# Mutational analysis of a nanobody against an AbrB/MazE/SpoVT family protein

The target is a bacterial protein annotated as containing an AbrB/MazE/SpoVT family DNA-binding domain, and the sequence used may represent only one domain. The site comprises strands and adjoining loops and helices, mixing hydrophobic side chains with many acidic ones.

Target sequence: MKNEFEDDLIIVPVPPLVAVLLNLEKKKGSSLTEGEVLEARDNAVCIALPKGVCDAIAESRGYNDIDPERAWEEWVEIRSSLQAGSDS

Starting nanobody (VHH), 119 residues: QVQLQESGGGLVQAGGSLRLSCAASGTSYRLSYLGWYRQAPGKQREWVAGINSGGRPIYADFVKGRFTISRDNAKNTVFLQMNSLKPEDTAVYYCNRVRYGGSSDPGPWGKGTQVTVSS

Computed backbone of the complex, before any changes:
Amino acid sequence: MKNEFEDDLIIVPVPPLVAVLLNLEKKKGSSLTEGEVLEARDNAVCIALPKGVCDAIAESRGYNDIDPERAWEEWVEIRSSLQAGSDS
Amino acid sequence: QVQLQESGGGLVQAGGSLRLSCAASGTSYRLSYLGWYRQAPGKQREWVAGINSGGRPIYADFVKGRFTISRDNAKNTVFLQMNSLKPEDTAVYYCNRVRYGGSSDPGPWGKGTQVTVSS
């Protein structure tokens, strides 16, 4: 028997920060700078959710969001992966 | 070398008010959610409220409109205005980064500031 209900609340961006950054990069037409990534993070709308709810949302959408406290580092990793798949 | 310093606690009668302050130094905190936790004797530490750099507040359900969090962006200072205090609000109150995203923990806990509400 597992007790999955805990009051350990986590603040998360909505929509996911990765989605915000992808949209901004598409609109810009070129790679975002570190300053632009951090600005988007700072302006993101956020909510507080129980850990179990956060885990369920990530599972349903099929990916974890980037960590906003490591936003630039994780964005660079994602961008590199996207570029490797899209370059010809 | 980021430091958080809590202040403003004290002894107050039920129904009274207190204003807590948290001074944050260091540029890393200007970009994160900051907020308040509390720990009553014999209980686990619990989140009370958070506020981002844009001033958007988020509150735990038990607050029920009695507390207001605010932020002075220029000074990286966060305040908790506590009204209609009840004996059950008696706790040590801590300021810290609030859990933000998936993998980050709050920073080190300070000594906190004691709030005692007498009946």

Residues are numbered sequentially along each chain, not by an antibody scheme. All structures and binding effects described here are predicted by computation, and none is measured experimentally.

In the starting model, the binder's CDR3 runs along a target strand, with R99 and G101 forming backbone hydrogen bonds to target I11. Binder Y33, I58, V98 and Y100 pack against that same isoleucine, while R97 and R99 form salt bridges with target E69 and D8, respectively. Each mutant is compared with the baseline, meaning the best design so far, initially the starting nanobody.

## 1. Positions 58 and 101

The mutant combining I to F at position 58 with G to N at position 101 ranks lower. In the baseline, I58 in CDR2 packs against target I11 and I47, and G101 pairs with the target backbone. Both replacements add bulk and might disturb this fit, but the mutant has no reliable pose from which to judge. Neither is kept.

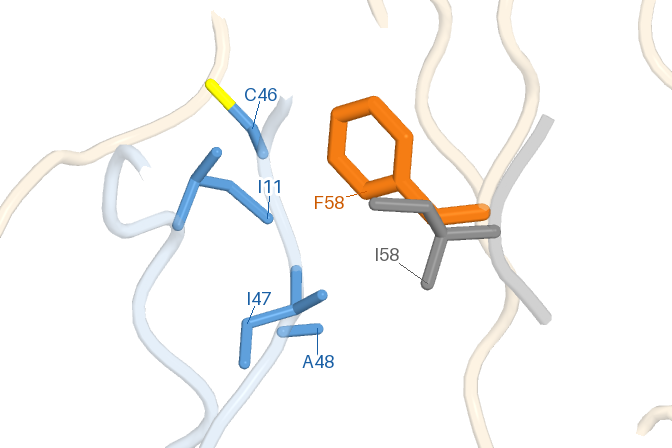
I to F at position 58 near target I11, C46 and I47, with the old side chain in gray, the new in orange and target residues in blue. In every panel, a dashed line is a polar contact in that particular model; the discussion ignores those that don't recur across predictions.

## 2. Positions 33 and 52

Changing Y to M at position 33 and N to M at position 52 is predicted to improve binding. In CDR1, M33 retains the tyrosine's contact with target I11 but not with C46. In CDR2, M52 packs against target D42, where asparagine made no consistent contact. Binder W47 also reaches target I11, while Y100 loses target P13 and C46. Flexible, nonpolar methionines may fit this surface better, although their contributions cannot be separated. Both enter the baseline.

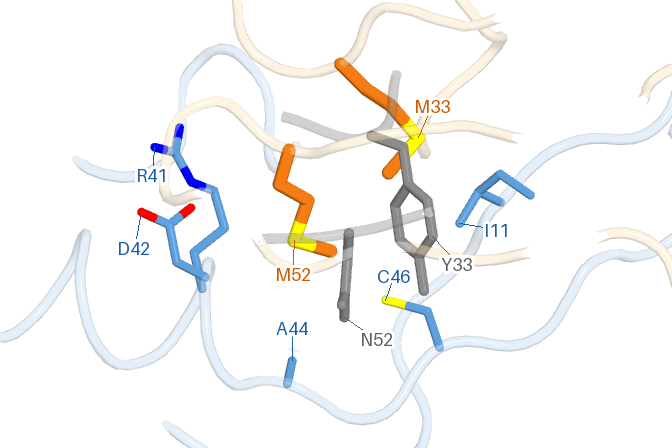
Y to M at position 33 and N to M at position 52, with target I11, D42 and C46.

## 3. Positions 56 and 100

With R to N at position 56 and Y to E at position 100, predicted binding is greatly reduced. Baseline R56 in CDR2 rests on target N43, and Y100 contacts target I11, R41, P68 and E69. The mutant cannot be placed with confidence. Exchanging an aromatic ring for a carboxylate beside nonpolar and acidic residues is a plausible cause, though it is not tested alone. The baseline stands.

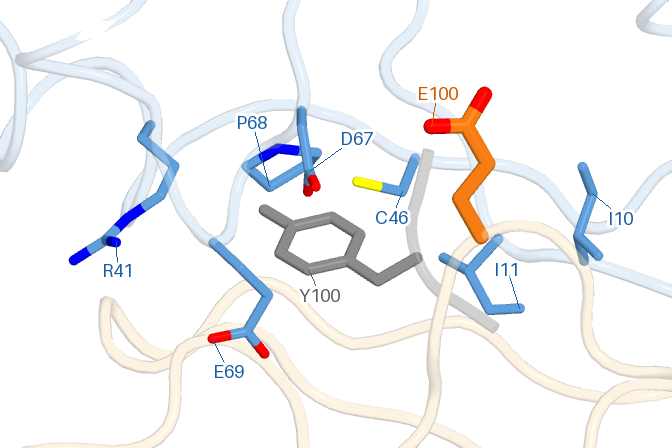
Y to E at position 100, with target I11, R41, P68 and E69.

## 4. Positions 32, 98 and 100

A mutant carrying S to R at position 32, V to H at position 98 and Y to S at position 100 comes out far behind in the prediction. Baseline S32 in CDR1 only grazes target E69, whereas V98 and Y100 both cover target I11. No dependable pose emerges, but the more polar histidine and small serine would probably strip away hydrophobic packing. All three mutations are discarded.

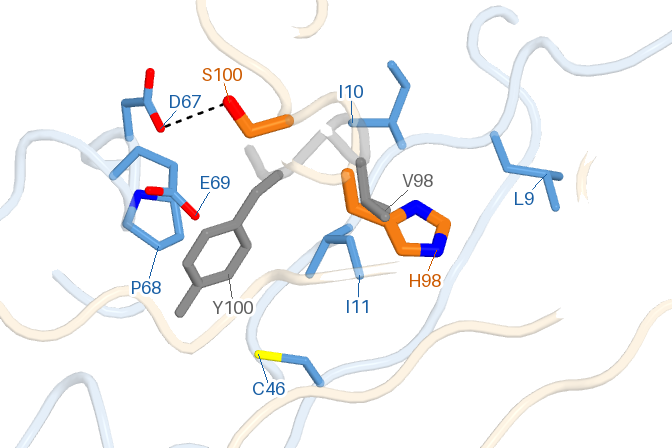
Y to S at position 100 and V to H at position 98, near target I11, P68 and E69.

## 5. Positions 56, 58 and 99

The calculation strongly disfavors R to I at position 56 together with I to V at position 58 and R to F at position 99. Baseline R56 contacts target N43, I58 contacts target I11, C46 and I47, and R99 packs against target D8 and I10. Phenylalanine cannot reproduce the arginine's salt bridge to D8, and valine has less reach than isoleucine. Either loss could matter, but the mutant's pose is uncertain. None is retained.

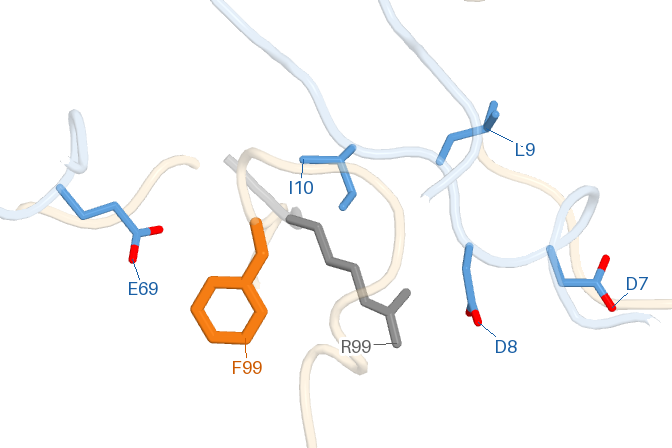
R to F at position 99, with the mutant laid onto the earlier design's pose beside target D8, L9 and I10.

## 6. Position 101

On its own, G to M at position 101 ranks lower and is dropped. Glycine contributes a backbone hydrogen bond to target I11, and the methionine mutant yields no trustworthy pose. This particular side chain seems poorly accommodated in the current design, which need not apply to every larger residue.

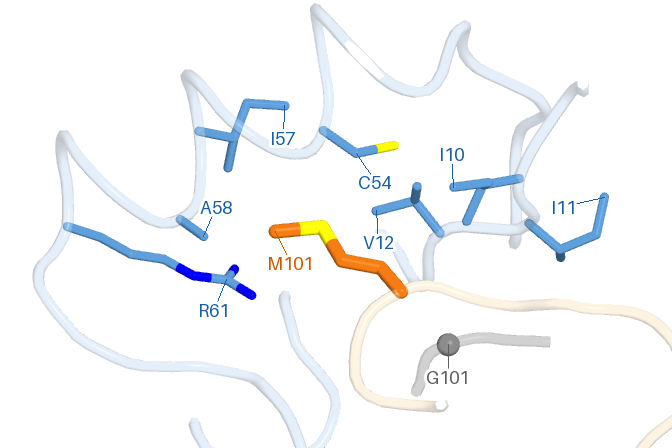
G to M at position 101, with target I10, I11, V12 and C54.

## 7. Positions 33, 53 and 102

Predicted binding is improved by M to A at position 33, S to R at position 53 and G to P at position 102. A33 gives up the contact with target I11. In CDR2, R53 forms a salt bridge with target D42, which serine only brushed. P102 lightly touches target I10, unlike glycine, and may stiffen CDR3.

Binder G54 gains a backbone hydrogen bond to target D42, M52 reaches target C46 and Y100 regains target P13, while R56 leaves target N43. The new charge pair is a plausible contributor, but is not isolated. All three mutations are carried forward.

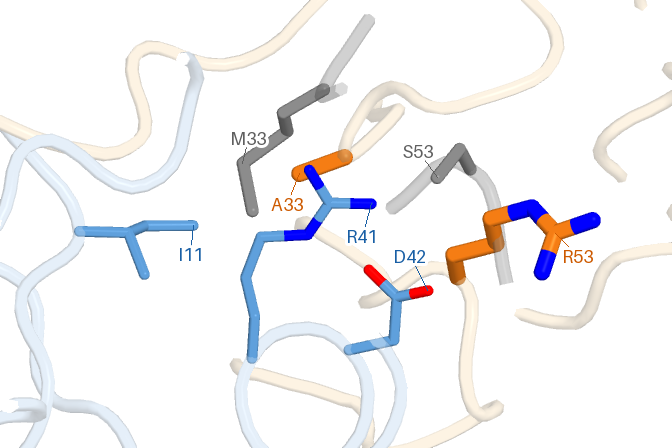
S to R at position 53 and M to A at position 33, with target I11, R41 and D42.

## 8. Positions 58, 103 and 104

Combining I to V at position 58, S to D at position 103 and S to Q at position 104 is predicted to impair binding severely. V58 still touches target C46 but no longer I11. In CDR3, D103 loses serine's marginal contact with target D67, while the previously unengaged position 104 now hydrogen-bonds to it. Reduced packing and an added negative charge near an acidic loop may outweigh that bond. The mutant is set aside.

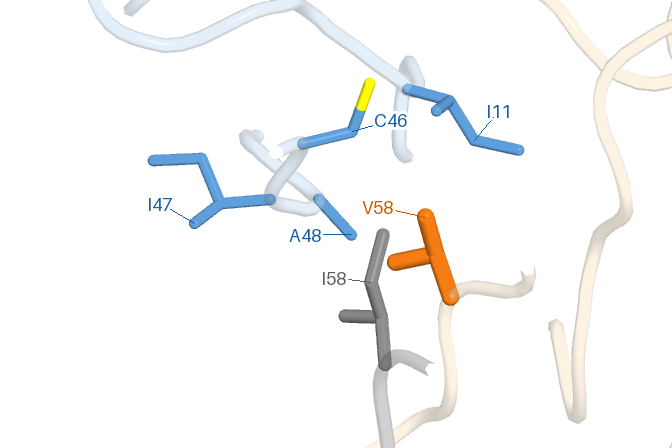
I to V at position 58, with target I11, C46 and I47.

## 9. Position 105

The single mutation D to E at position 105 comes out ahead in the prediction and joins the baseline. Neither acidic side chain at this CDR3 position touches the target consistently, so the contacts do not explain the gain.

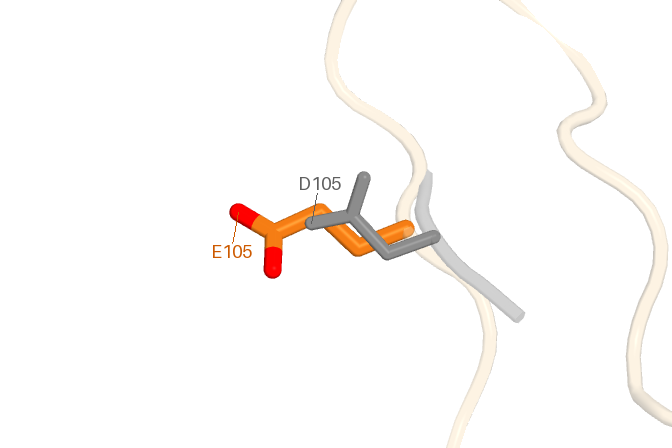
D to E at position 105, with no target residue close enough to be drawn.

## 10. Positions 56 and 101

The mutant with R to N at position 56 and G to Y at position 101 ranks higher. N56 trades arginine's packing on target V45 for hydrogen bonds to the backbone of target N43 and A44. Y101 preserves the backbone pairing with target I11 and packs against target I10, V12, K51, C54 and D55. It also hydrogen-bonds to D55 and the backbone of C54.

Binder framework residues Y37 and Q44 gain contact with target F5, and Q44 bonds to the backbone of target N3, while Y100 releases target R41. A rigid ring tipped with a hydroxyl may suit the space between strand and helix in a way methionine does not, although N56 may share the credit. Both mutations are adopted.

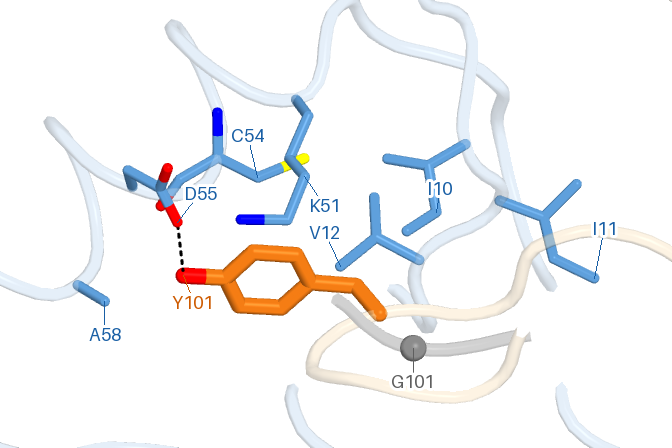
G to Y at position 101, with target I10, V12, K51, C54 and D55.

## 11. Positions 31 and 98

L to G at position 31 with V to L at position 98 is heavily disfavored by the calculation. Local contacts hardly change: position 31 in CDR1 still skims target R41 and D42, and L98 still packs against target I11. Farther away, binder Q44 and R45 lose target F5, and Q44 loses a backbone hydrogen bond to target E6. Altered loop flexibility or shape might be responsible, but the cause is unclear. Neither mutation is kept.

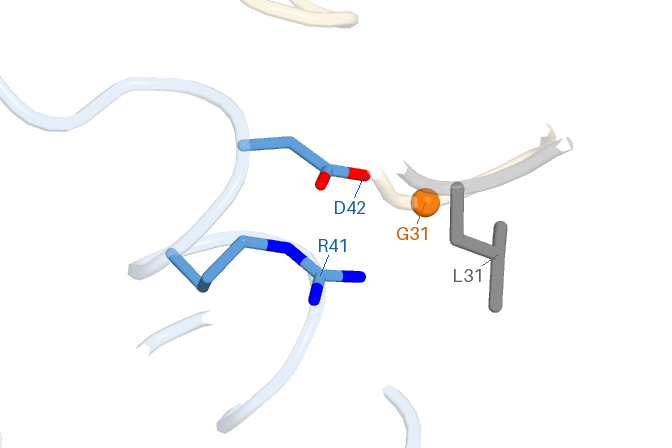
L to G at position 31, with target R41 and D42.

## 12. Positions 31, 53 and 101

Introducing L to V at position 31, R to F at position 53 and Y to T at position 101 sharply reduces predicted binding. V31 loses leucine's faint contacts, and F53 packs against target R41 and D42 without a salt bridge. Of the tyrosine's extensive contacts, T101 retains only a light touch on target I10. The pose shifts, with binder Y100 gaining target E69 and Q44 losing target N3, F5 and E6. Removing both the charge pair and the ring probably contributes. The baseline is retained.

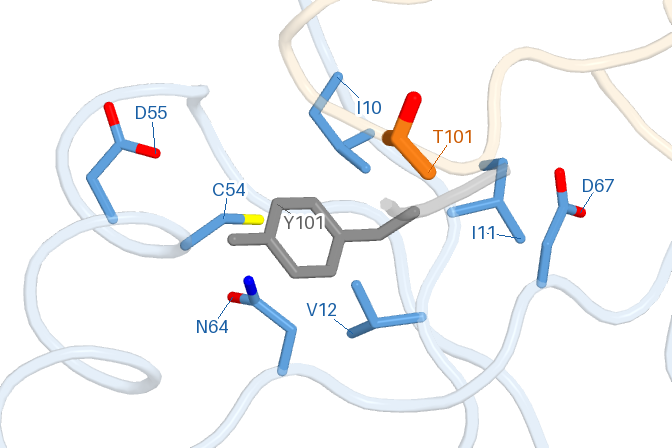
Y to T at position 101, with target I10, V12, C54 and D55.

## 13. Position 103

Predicted binding is essentially unchanged by S to R at position 103. Arginine replaces serine's hydrogen bond to target D67 with salt bridges to target D67 and E74. Binder S32 gains contact with target R41, while Y101 loses its bond to the backbone of target C54. The cost of desolvating and ordering a long, charged side chain may offset the new pairing. Serine stays.

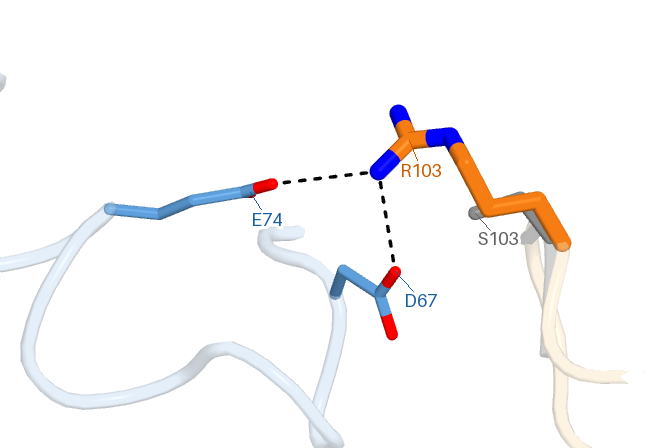
S to R at position 103, with target D67 and E74.

## 14. Position 56

Changing N to Q at position 56 ranks far lower. Glutamine abandons the backbone of target N43 and A44, instead packing against target C46 and bonding to its backbone. Binder M52 gains target I11, and Y100 loses target P13. The same amide held one methylene farther out appears to miss the loop that asparagine fits. Asparagine is kept.

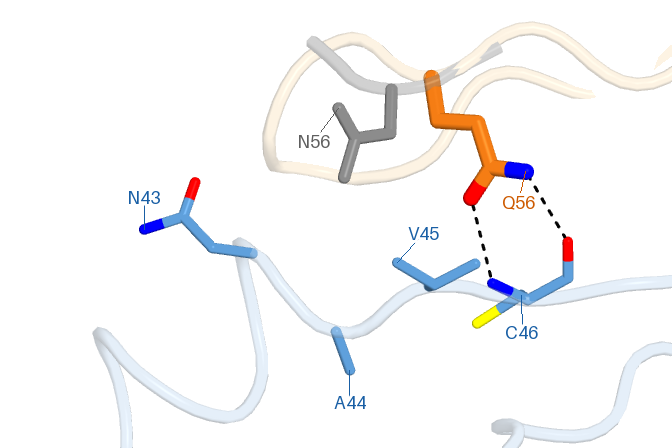
N to Q at position 56, with target N43, A44 and C46.

## 15. Position 32

The mutant with S to T at position 32 ranks about level with the baseline. Serine's hydrogen bond to target E69 gives way to threonine packing against target R41, apparently an even exchange. The mutation is not adopted.

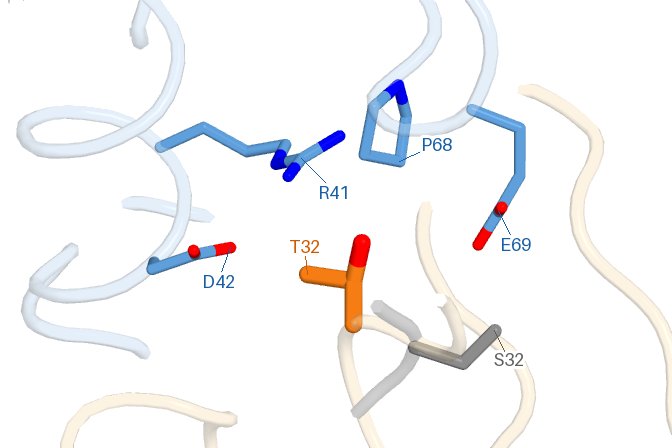
S to T at position 32, with target R41 and E69.

## 16. Positions 54, 101 and 103

Together, G to N at position 54, Y to Q at position 101 and S to R at position 103 come out far behind in the prediction. N54 in CDR2 still bonds to the backbone of target D42 and adds a bond to target N43. Q101 exchanges the tyrosine's contacts for a hydrogen bond to the backbone of target I66, and R103 fails to engage target D67. Binder S32 gains target R41, but Q44 loses target N3, E4 and F5. Since R103 alone is neutral, loss of the tyrosine is a likely cause, with N54 not excluded. The mutant is discarded.

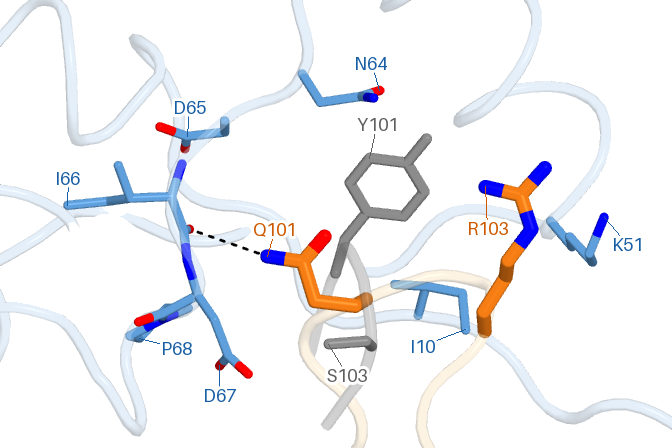
Y to Q at position 101 and S to R at position 103, with target I10, K51, I66 and D67.

## The best design

Mutant 10 is the best overall, ranking far above the starting nanobody with a confidently predicted interface. It differs from the start by A33, M52, R53, N56, Y101, P102 and E105.

Final sequence: QVQLQESGGGLVQAGGSLRLSCAASGTSYRLSALGWYRQAPGKQREWVAGIMRGGNPIYADFVKGRFTISRDNAKNTVFLQMNSLKPEDTAVYYCNRVRYYPSSEPGPWGKGTQVTVSS

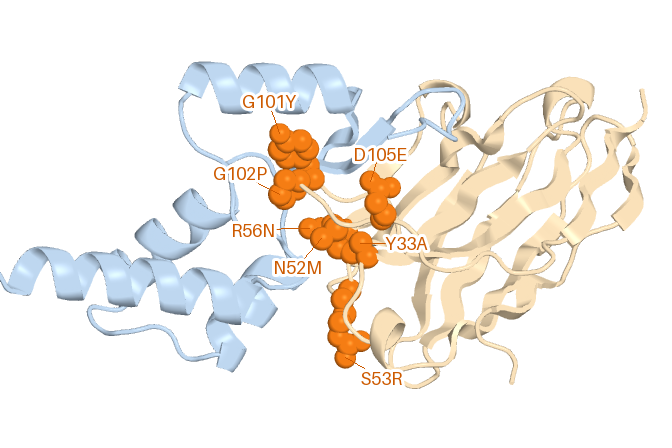
The final complex, with the target in pale blue, the binder in pale orange and side chains that differ from the start as orange spheres.

## What the predictions favor

The predictions favor a CDR3 paired with the target backbone at I11, through binder positions 99 and 101. Around this pairing, binder V98 and Y100 provide hydrophobic cover for target I11, and R99 supplies a positive charge for target D8. Tyrosine is the preferred residue tested at position 101, offering a ring for packing and a hydroxyl for polar contacts near target C54 and D55.

In CDR2, the favored arrangement places a positive R53 at target D42, a short N56 amide at the backbone of target N43 and A44, and nonpolar M52 and I58 against target C46. Framework residues, including Y37, Q44 and R45, extend the modelled interface over target F5. Binder positions 32 and 103 tolerate threonine and arginine, respectively, without predicted benefit.

The calculation argues against glutamine at binder position 56 and methionine at 101, each tested alone. It also disfavors mutants that replace Y100 or Y101 with smaller polar residues, remove the charge of R53 or R99, replace I58 or V98, or place an acid at position 103, although these occur only in combinations. An added salt bridge or hydrogen bond does not by itself ensure better predicted binding.